How does a small protein hold a surface that is oily in one place and charged in the next? The target here, armadillo repeat-containing kinesin-like protein 2 from flowering plants, offered a helical face of small and nonpolar side chains beside a polar stretch rich in arginine, lysine and asparagine.

The target sequence was: MTQGGICLLAMTASDAEDPQTLRMVAGALANLCGNDKLQMRLRSEGGIKALLGMVRCRHPDVLSQVARGIANFAKCESRASSQGTKPVRSLLIEDGALPWIVQNANNEASLIRRHVELALCHLAQHEVNAKDMISGGALWELVRISRDCSREDIKALARRTLTSSSTFLAEMRRLRIEV

We started from this 67-residue minibinder: DDDDDDDDDLYYDDKDFLKVMDNYQKELKKYMKEAIKAGDFDKLFRLFKVFMAVPDLIKEIFGDDDD

Predicted starting complex, target first:
């Protein structure tokens, strides 16, 4: 990959108005987000913020690619954090993705909802994110996913995450929520 | 409302990444061809910017015939 390619995608995302071009930009970013080797470059060249900015289009096909990109990044970020020895706050959270993620966790469009559910589960696996996620309203969405998600693998992931985190468990006890 | 196909793109190694990028290139090339047929050269130019952003896509698009 040549230097500056992600920056060019970010500029195209800012300049384009048509949903097809935006879908292709979001799709390119979503694919790149799934590559472990590109995470720091994606963040430093504005890829995460460009992805989030495209939600202004409000076209389902664009939003679906944004959701996929967020899920891919969260998975790769979780994988990298699990291999590391230091807890590192999520770059998705630092770049302001959490409000959109929470807002769309119960989206009627299954393609958007499914990816957002996965993103929440991956973010929640790491205790360093738990306070931000609670403050952002993600706890109730994780509880709902653990109970109601039609995908058994996602449901099980949410349940395991909620029951293995001292921070989420303490908050659930304070709110009298059972998992 | 089974939607498993999109989730498969979340969990890939380098082999899966190349497959995902190959599928993306095919779709981008299709849209560029459609823009050409429609005479929509503003859209073609914008799609070309997307193409230039990922140099590996250039290699795939300008390689031998698509077959």
């Amino acid at each position: 990959m040549t230097q500056g390619g992600i920056c060019l995608l970010a500029m195209t995302a800012s300049d384009a108005e048509d949903p097809q071009t935006l879908r292709m930009v979001a799709g390119a970013l979503a694919n790149l987000c799934g590559n472990d080797k590109l995470q720091m470059r994606l963040r430093s060249e504005g890829g995460i913020k460009a992805l989030l900015g495209m939600v202004r289009c409000r076209h389902p096909d664009v939003l679906s690619q944004v959701a996929r990109g967020i899920a891919n990044f969260a998975k790769c970020e979780s994988r990298a954090s699990s291999q590391g020895t230091k807890p590192v706050r999520s770059l998705l959270i630092e770049d302001g993705a959490l409000p959109w993620i929470v807002q769309n966790a119960n989206n009627e469009a299954s393609l958007i909802r499914r990816h957002v559910e996965l993103a929440l589960c991956h973010l929640a696996q790491h205790e360093v994110n738990a306070k931000d996620m609670i403050s952002g309203g993600a706890l109730w969405e994780l509880v709902r996913i653990s109970r109601d998600c039609s995908r058994e693998d996602i449901k099980a992931l949410a349940r395991r995450t909620l029951t293995s985190s001292s921070t989420f468990l303490a908050e659930m006890r304070r709110l009298r929520i059972e998992v | 409302d089974d939607d498993d196909d999109d989730d498969d793109d979340l969990y890939y190694d380098d082999k899966d990444f190349l497959k995902v990028m190959d599928n993306y290139q095919k779709e981008l090339k299709k849209y560029m061809k459609e823009a050409i047929k429609a005479g929509d050269f503003d859209k073609l130019f914008r799609l070309f910017k997307v193409f230039m952003a990922v140099p590996d896509l250039i290699k795939e698009i300008f390689g031998d015939d698509d077959d």

Its two helices covered the target around L9, M24 and N31, while its acidic N-terminal loop reached toward target R114 and R151. Every structure and every effect of a mutation came from computer prediction, and nothing was measured.

The first candidate was D6G+D8A+L10V+R46H, and our calculations indicated that it favored complex formation. Binder position 6 gave up target L111 and H115, V10 only grazed the target where leucine had nestled, and A8 made no steady contact. Binder H46, however, reached target D15 and T21 as well as A16. The lost contacts hardly explained a gain, and no mutation could be credited alone. All four were carried forward.

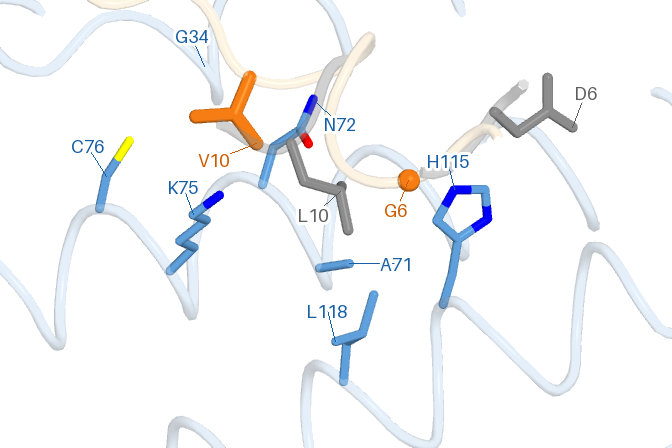
L10V and D6G near target N72, K75 and H115, with old side chains gray, new ones orange and target residues blue. The close-ups each come from a single predicted structure, whose polar contacts are dashed; some don't hold up in repeat predictions, and the text doesn't count them.

D7E+Y11F yielded a binder predicted to grip more firmly than the best design so far. Binder E7, longer than the idle aspartate, formed a salt bridge with target R151 and a backbone hydrogen bond to H115. Binder Y11 had merely brushed target G34, whereas F11 lay against N31 and G34 and bonded to G34 backbone to backbone. Binder G6 and A8 gained backbone hydrogen bonds too, suggesting a better seated loop. Both mutations stayed.

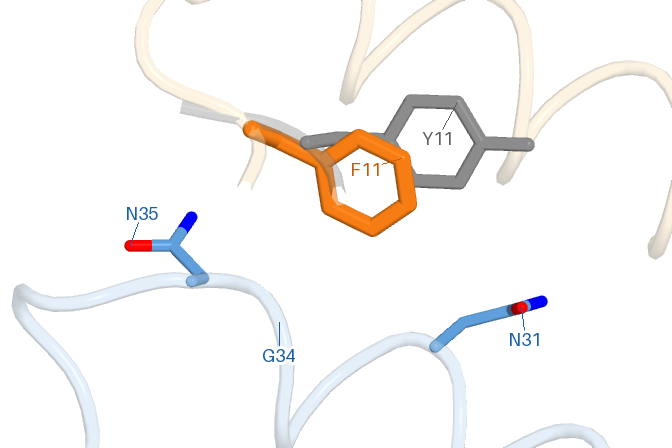
Y11F beside target N31, G34 and N35.

L57M+E60R came out as strongly affinity-reducing in the prediction, with no reliable placement of the binder. Binder L57 had rested on target G5, I6 and L32, and binder E60 had paired with target R41. An arginine there would turn attraction into repulsion, a plausible cause, although the methionine may have contributed.

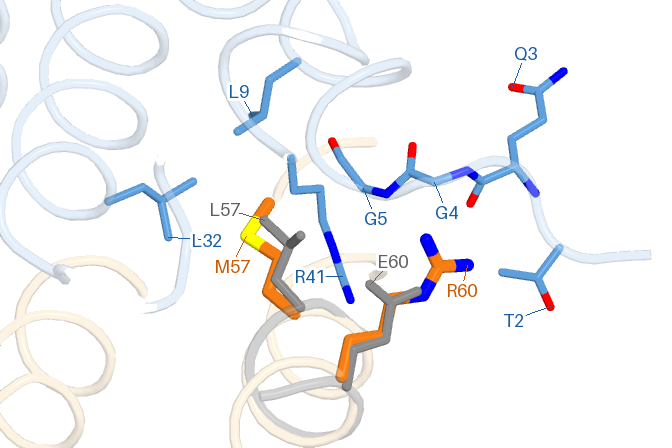
L57M and E60R laid onto the earlier design's pose, near target G5, L32 and R41.

According to our calculations, D5A+V20H+A53G+I58V strongly disfavored the complex. Binder A5 settled on target L111, but H20 only skimmed target N31, where valine had made firm contact. Position 58 had no steady partner either way. Binder A53 had fitted against target G5, L8 and L9, and glycine kept little of that. Since nearby helix contacts also vanished, glycine may have loosened the second helix.

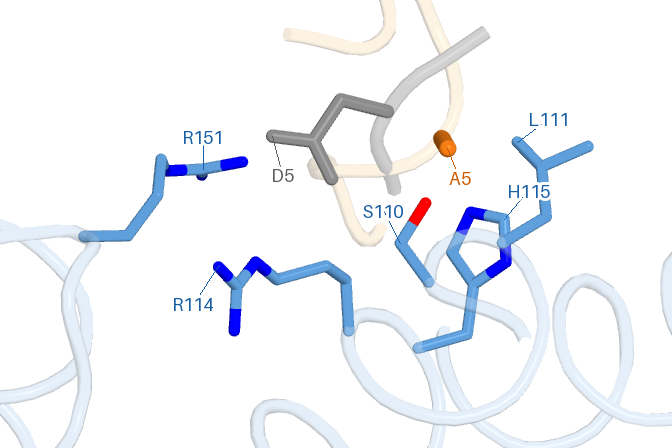
D5A near target S110, L111 and R114.

With E34K+E60F, the modelled grip was far weaker, and the binder found no dependable position. Binder E34 had only brushed target Q20, so it had little direct contact to lose. A phenylalanine at binder position 60 could not pair with target R41, which again cast suspicion on the loss of that acid.

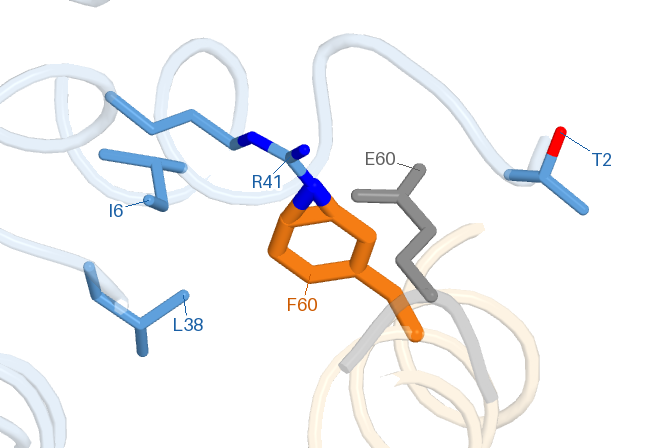
E60F near target I6, L38 and R41.

Y12W was predicted to be about neutral for affinity. Both rings leaned on target R79, whose flat guanidinium group suits an aromatic neighbor, and the larger ring found no new partner. The binder kept its tyrosine.

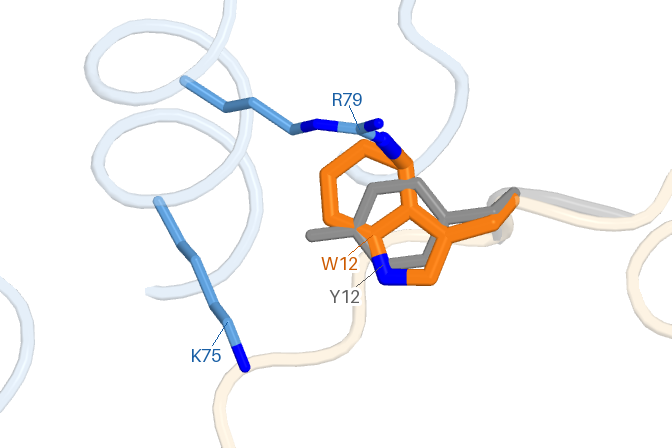
Y12W beside target K75 and R79.

The calculations had F11L+E27M+H46E weighing heavily against complex formation, and they left the binding arrangement unresolved. The binder lost its ring against target N31 and G34, along with the acid that paired with target R23. Binder position 46 also brought a negative charge to where histidine had touched target D15. Any of these could have hurt.

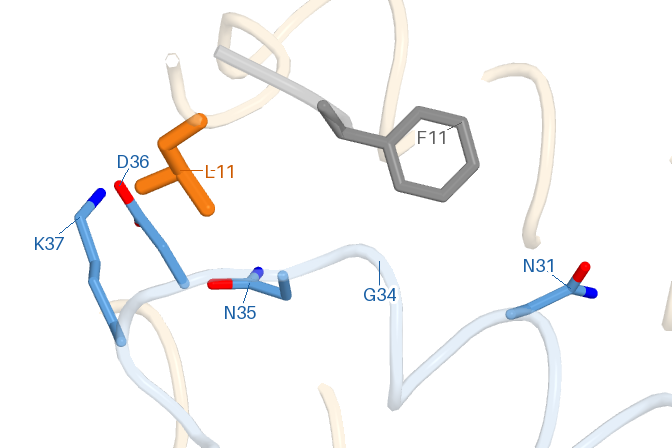
F11L laid onto the earlier design's pose, near target N31, G34 and N35.

Y24I gave a binder expected to hold on more tightly. The tyrosine had touched target M24 and A28 and donated a hydrogen bond to the M24 backbone. Isoleucine gave up that bond but covered G27 as well. Glycine and alanine leave a shallow patch on a helix, which a compact, branched side chain probably fitted better. Elsewhere a few contacts slipped, while binder V20 and E60 gained hydrogen bonds to target N31 and G5, respectively. I24 was carried forward.

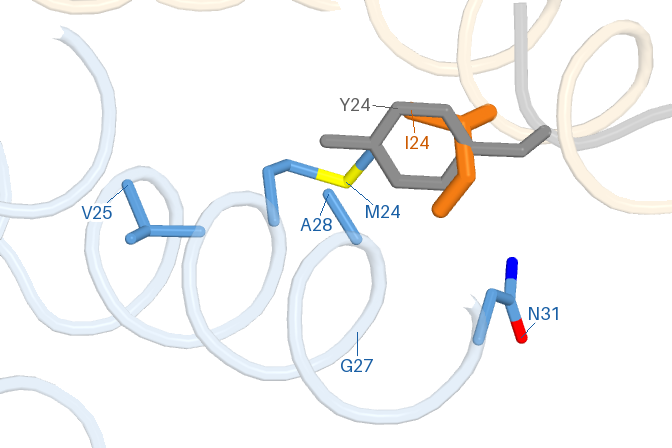
Y24I against target M24, G27 and A28.

For G6N+K43H, the forecast was a steep loss of affinity, with no trustworthy model of the complex. Binder G6 had made a backbone hydrogen bond to target R151, perhaps helped by glycine's conformational freedom. Binder K43 had lain along target D18 and Q20, hydrogen bonding to the latter, and a shorter, mostly uncharged histidine might not do the same.

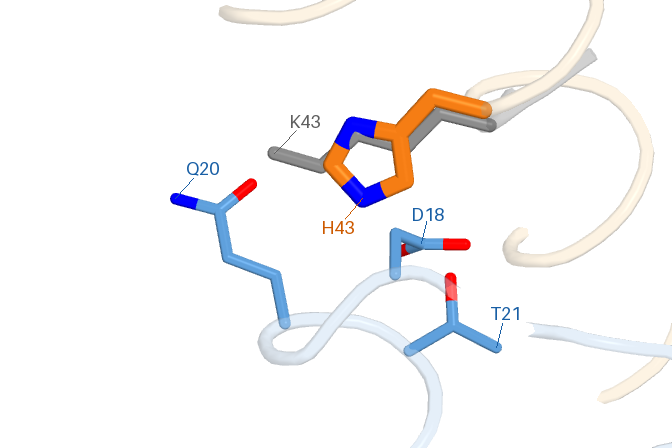
K43H near target D18, Q20 and T21.

Our calculations found that G6L+L28E+E34H+I61Y greatly disfavored association, and the binder could not be placed with confidence. Besides replacing the loop glycine and the lightly engaged E34, this candidate altered nonpolar contacts on both helices. Binder L28 had met target M24, an unwelcoming neighbor for a charge, and binder I61 had met target L38, where tyrosine may have been too bulky.

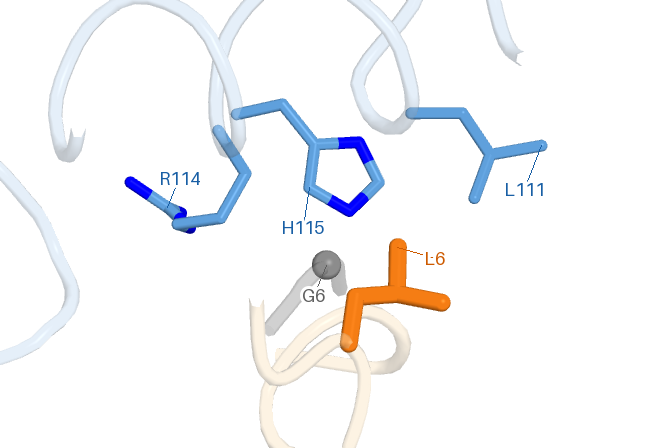
G6L near target L111, R114 and H115.

G6E+D9L+F17Y+Y31E produced a far looser predicted grip and no convincing docked structure. Binder D9 had bonded to target N72 through backbone, which leucine could in principle preserve. More suspect were the loss of G6, a hydroxyl added to binder F17 beside target L32 and N35, and the removal of binder Y31, which had covered target Q20 and M24 and hydrogen bonded to R23.

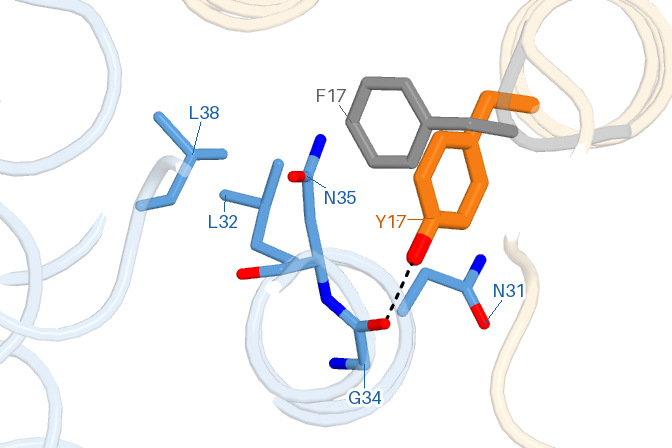
F17Y near target L32, N35 and L38.

We computed G6M+H46V+E60S to be sharply affinity-reducing, again without a credible binding geometry. The binder's loop glycine was gone, and valine replaced the polar ring beside target D15 and A16. Serine at binder position 60 could not keep the salt bridge to target R41. It did remove an acid close to target E45, but any such relief was evidently insufficient.

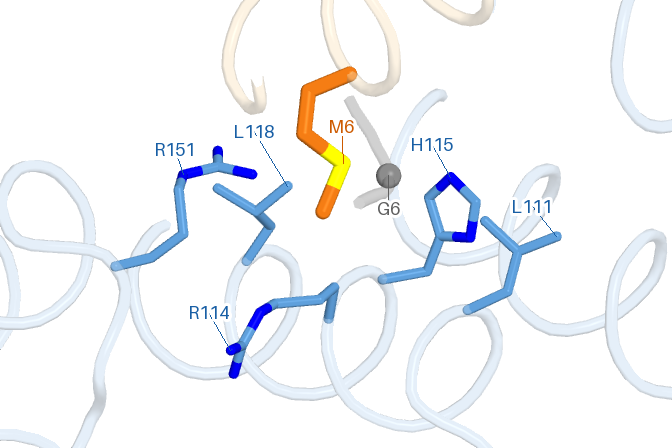
G6M laid onto the earlier design's pose, near target L111, R114 and R151.

D4A+D9R+F17D+E27Q was calculated to disfavor the complex severely, leaving the binder's position uncertain. Binder D4 had no steady partner, and D9 had relied on a backbone bond. The likelier costs were a carboxylate in place of binder F17, next to the nonpolar target L32, and a neutral amide in place of binder E27, which had paired with target R23.

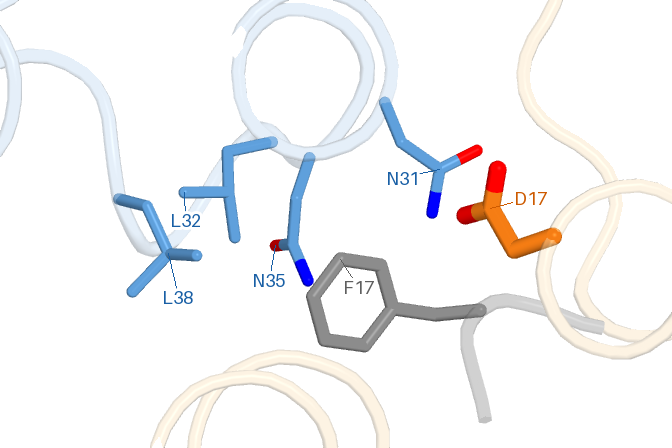
F17D near target N31, L32 and N35.

D9K+V20H+D56S yielded a firmer modelled hold on the target. Binder K9 kept the backbone hydrogen bond to target N72 despite the reversed charge, H20 kept the one to target N31, and S56 lightly touched target G5. Binder D5 gained a backbone bond to target R151, and binder V10 reached target R79. These modest shifts singled out no cause, though V20H was clearly tolerable despite its earlier appearance in a losing candidate. All three joined the best design so far.

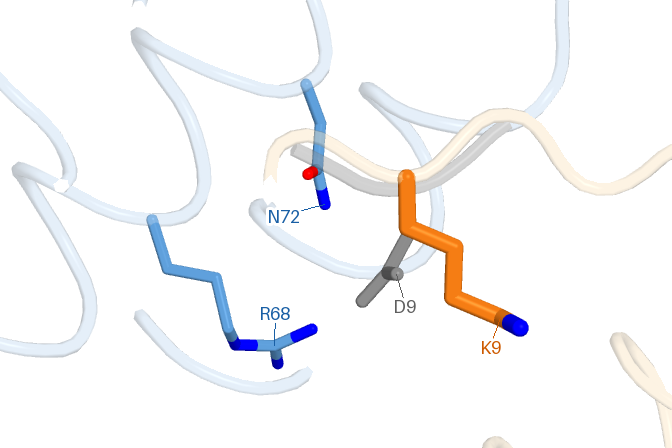
D9K near target R68 and N72.

I24F registered as affinity-reducing in the model. The ring touched the same target residues as isoleucine, M24, G27 and A28. Yet binder H20 lost its bond to target N31, Y12 its bond to target R79, and V50 its contact with target T12, although binder L47 regained target M24. With tyrosine also ranking below isoleucine, we inferred that a ring here propped the binder slightly out of place.

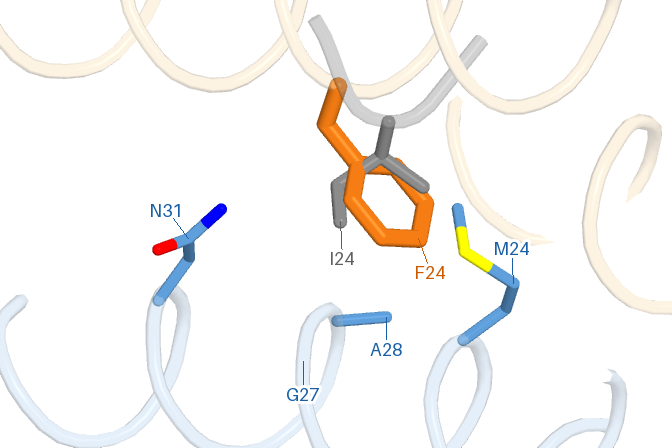
I24F against target M24, G27 and A28.

Our calculations put E7R+V10I+F11Y+F17Q far behind in forming the complex, and the binder shifted on the target. Binder R7 lost the glutamate's links to target H115 and R151, as one might expect of an arginine facing another. Binder I10 moved to target L118, Y11 to target K75, and Q17 left target L32 and N35 for G34. The neighboring loop contacts with target R151 and A71 disappeared as well.

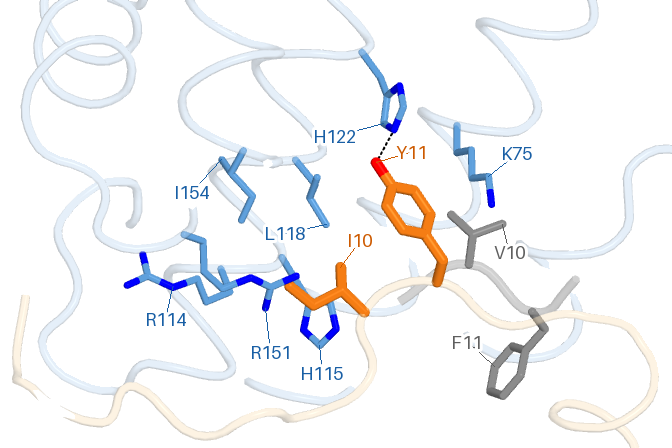
V10I and F11Y, with the old binder laid onto the new pose, near target K75, L118 and H122.

D5M+F11Y+Y31F+L47A was predicted to grip much less firmly. Binder Y11 kept the phenylalanine's contacts and added a hydrogen bond to target N31, so the damage probably lay elsewhere. Binder M5 lost the aspartate's bonds to target S110 and R151, F31 lacked the hydroxyl for target R23, and A47 scarcely reached target T21. Binder I24 and K43 also let go of target M24 and Q20, respectively.

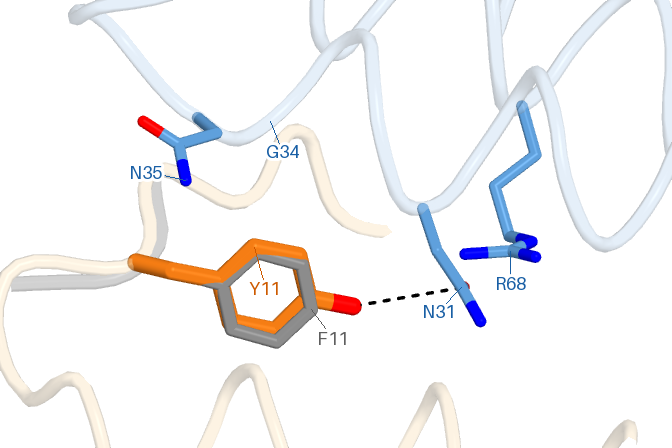
F11Y beside target N31, G34 and N35.

The best design overall therefore combined D6G+D7E+D8A+D9K+L10V+Y11F+V20H+Y24I+R46H+D56S. It ranked far above the start, with a confidently predicted interface.

Its sequence was: DDDDDGEAKVFYDDKDFLKHMDNIQKELKKYMKEAIKAGDFDKLFHLFKVFMAVPSLIKEIFGDDDD

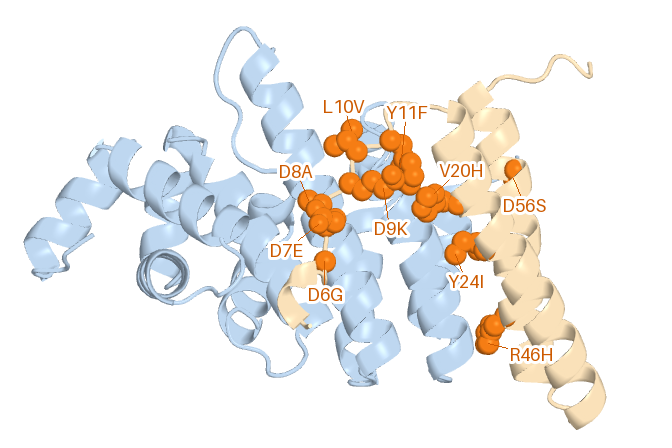
The whole final complex, with the target pale blue, the binder pale orange and side chains that differ from the start as orange spheres.

So what did this target want? The predictions favored a compact, branched side chain at binder position 24, over target M24, G27 and A28, and both rings tried there did worse. At binder position 12, tyrosine and tryptophan served about equally. Those were the only positions tested alone, so the remaining advice rests on grouped mutations.

On the helices, the favored binder had F17 against target L32, a small A53 against target L8 and L9, and nonpolar L28, L47, V50, L57 and I61. Around them, binder E27 and E60 paired with target R23 and R41, while binder Y31, K43 and H46 met the polar rim at target R23, Q20 and D15. In the loop, the predictions favored D5 and E7 near target R151, glycine at position 6 and phenylalanine at position 11, with backbone hydrogen bonds doing much of the holding. The changes to avoid, on this computed evidence, were removing the acids that faced target arginines, replacing the loop glycine, and putting polar groups or extra bulk into the snug nonpolar contacts.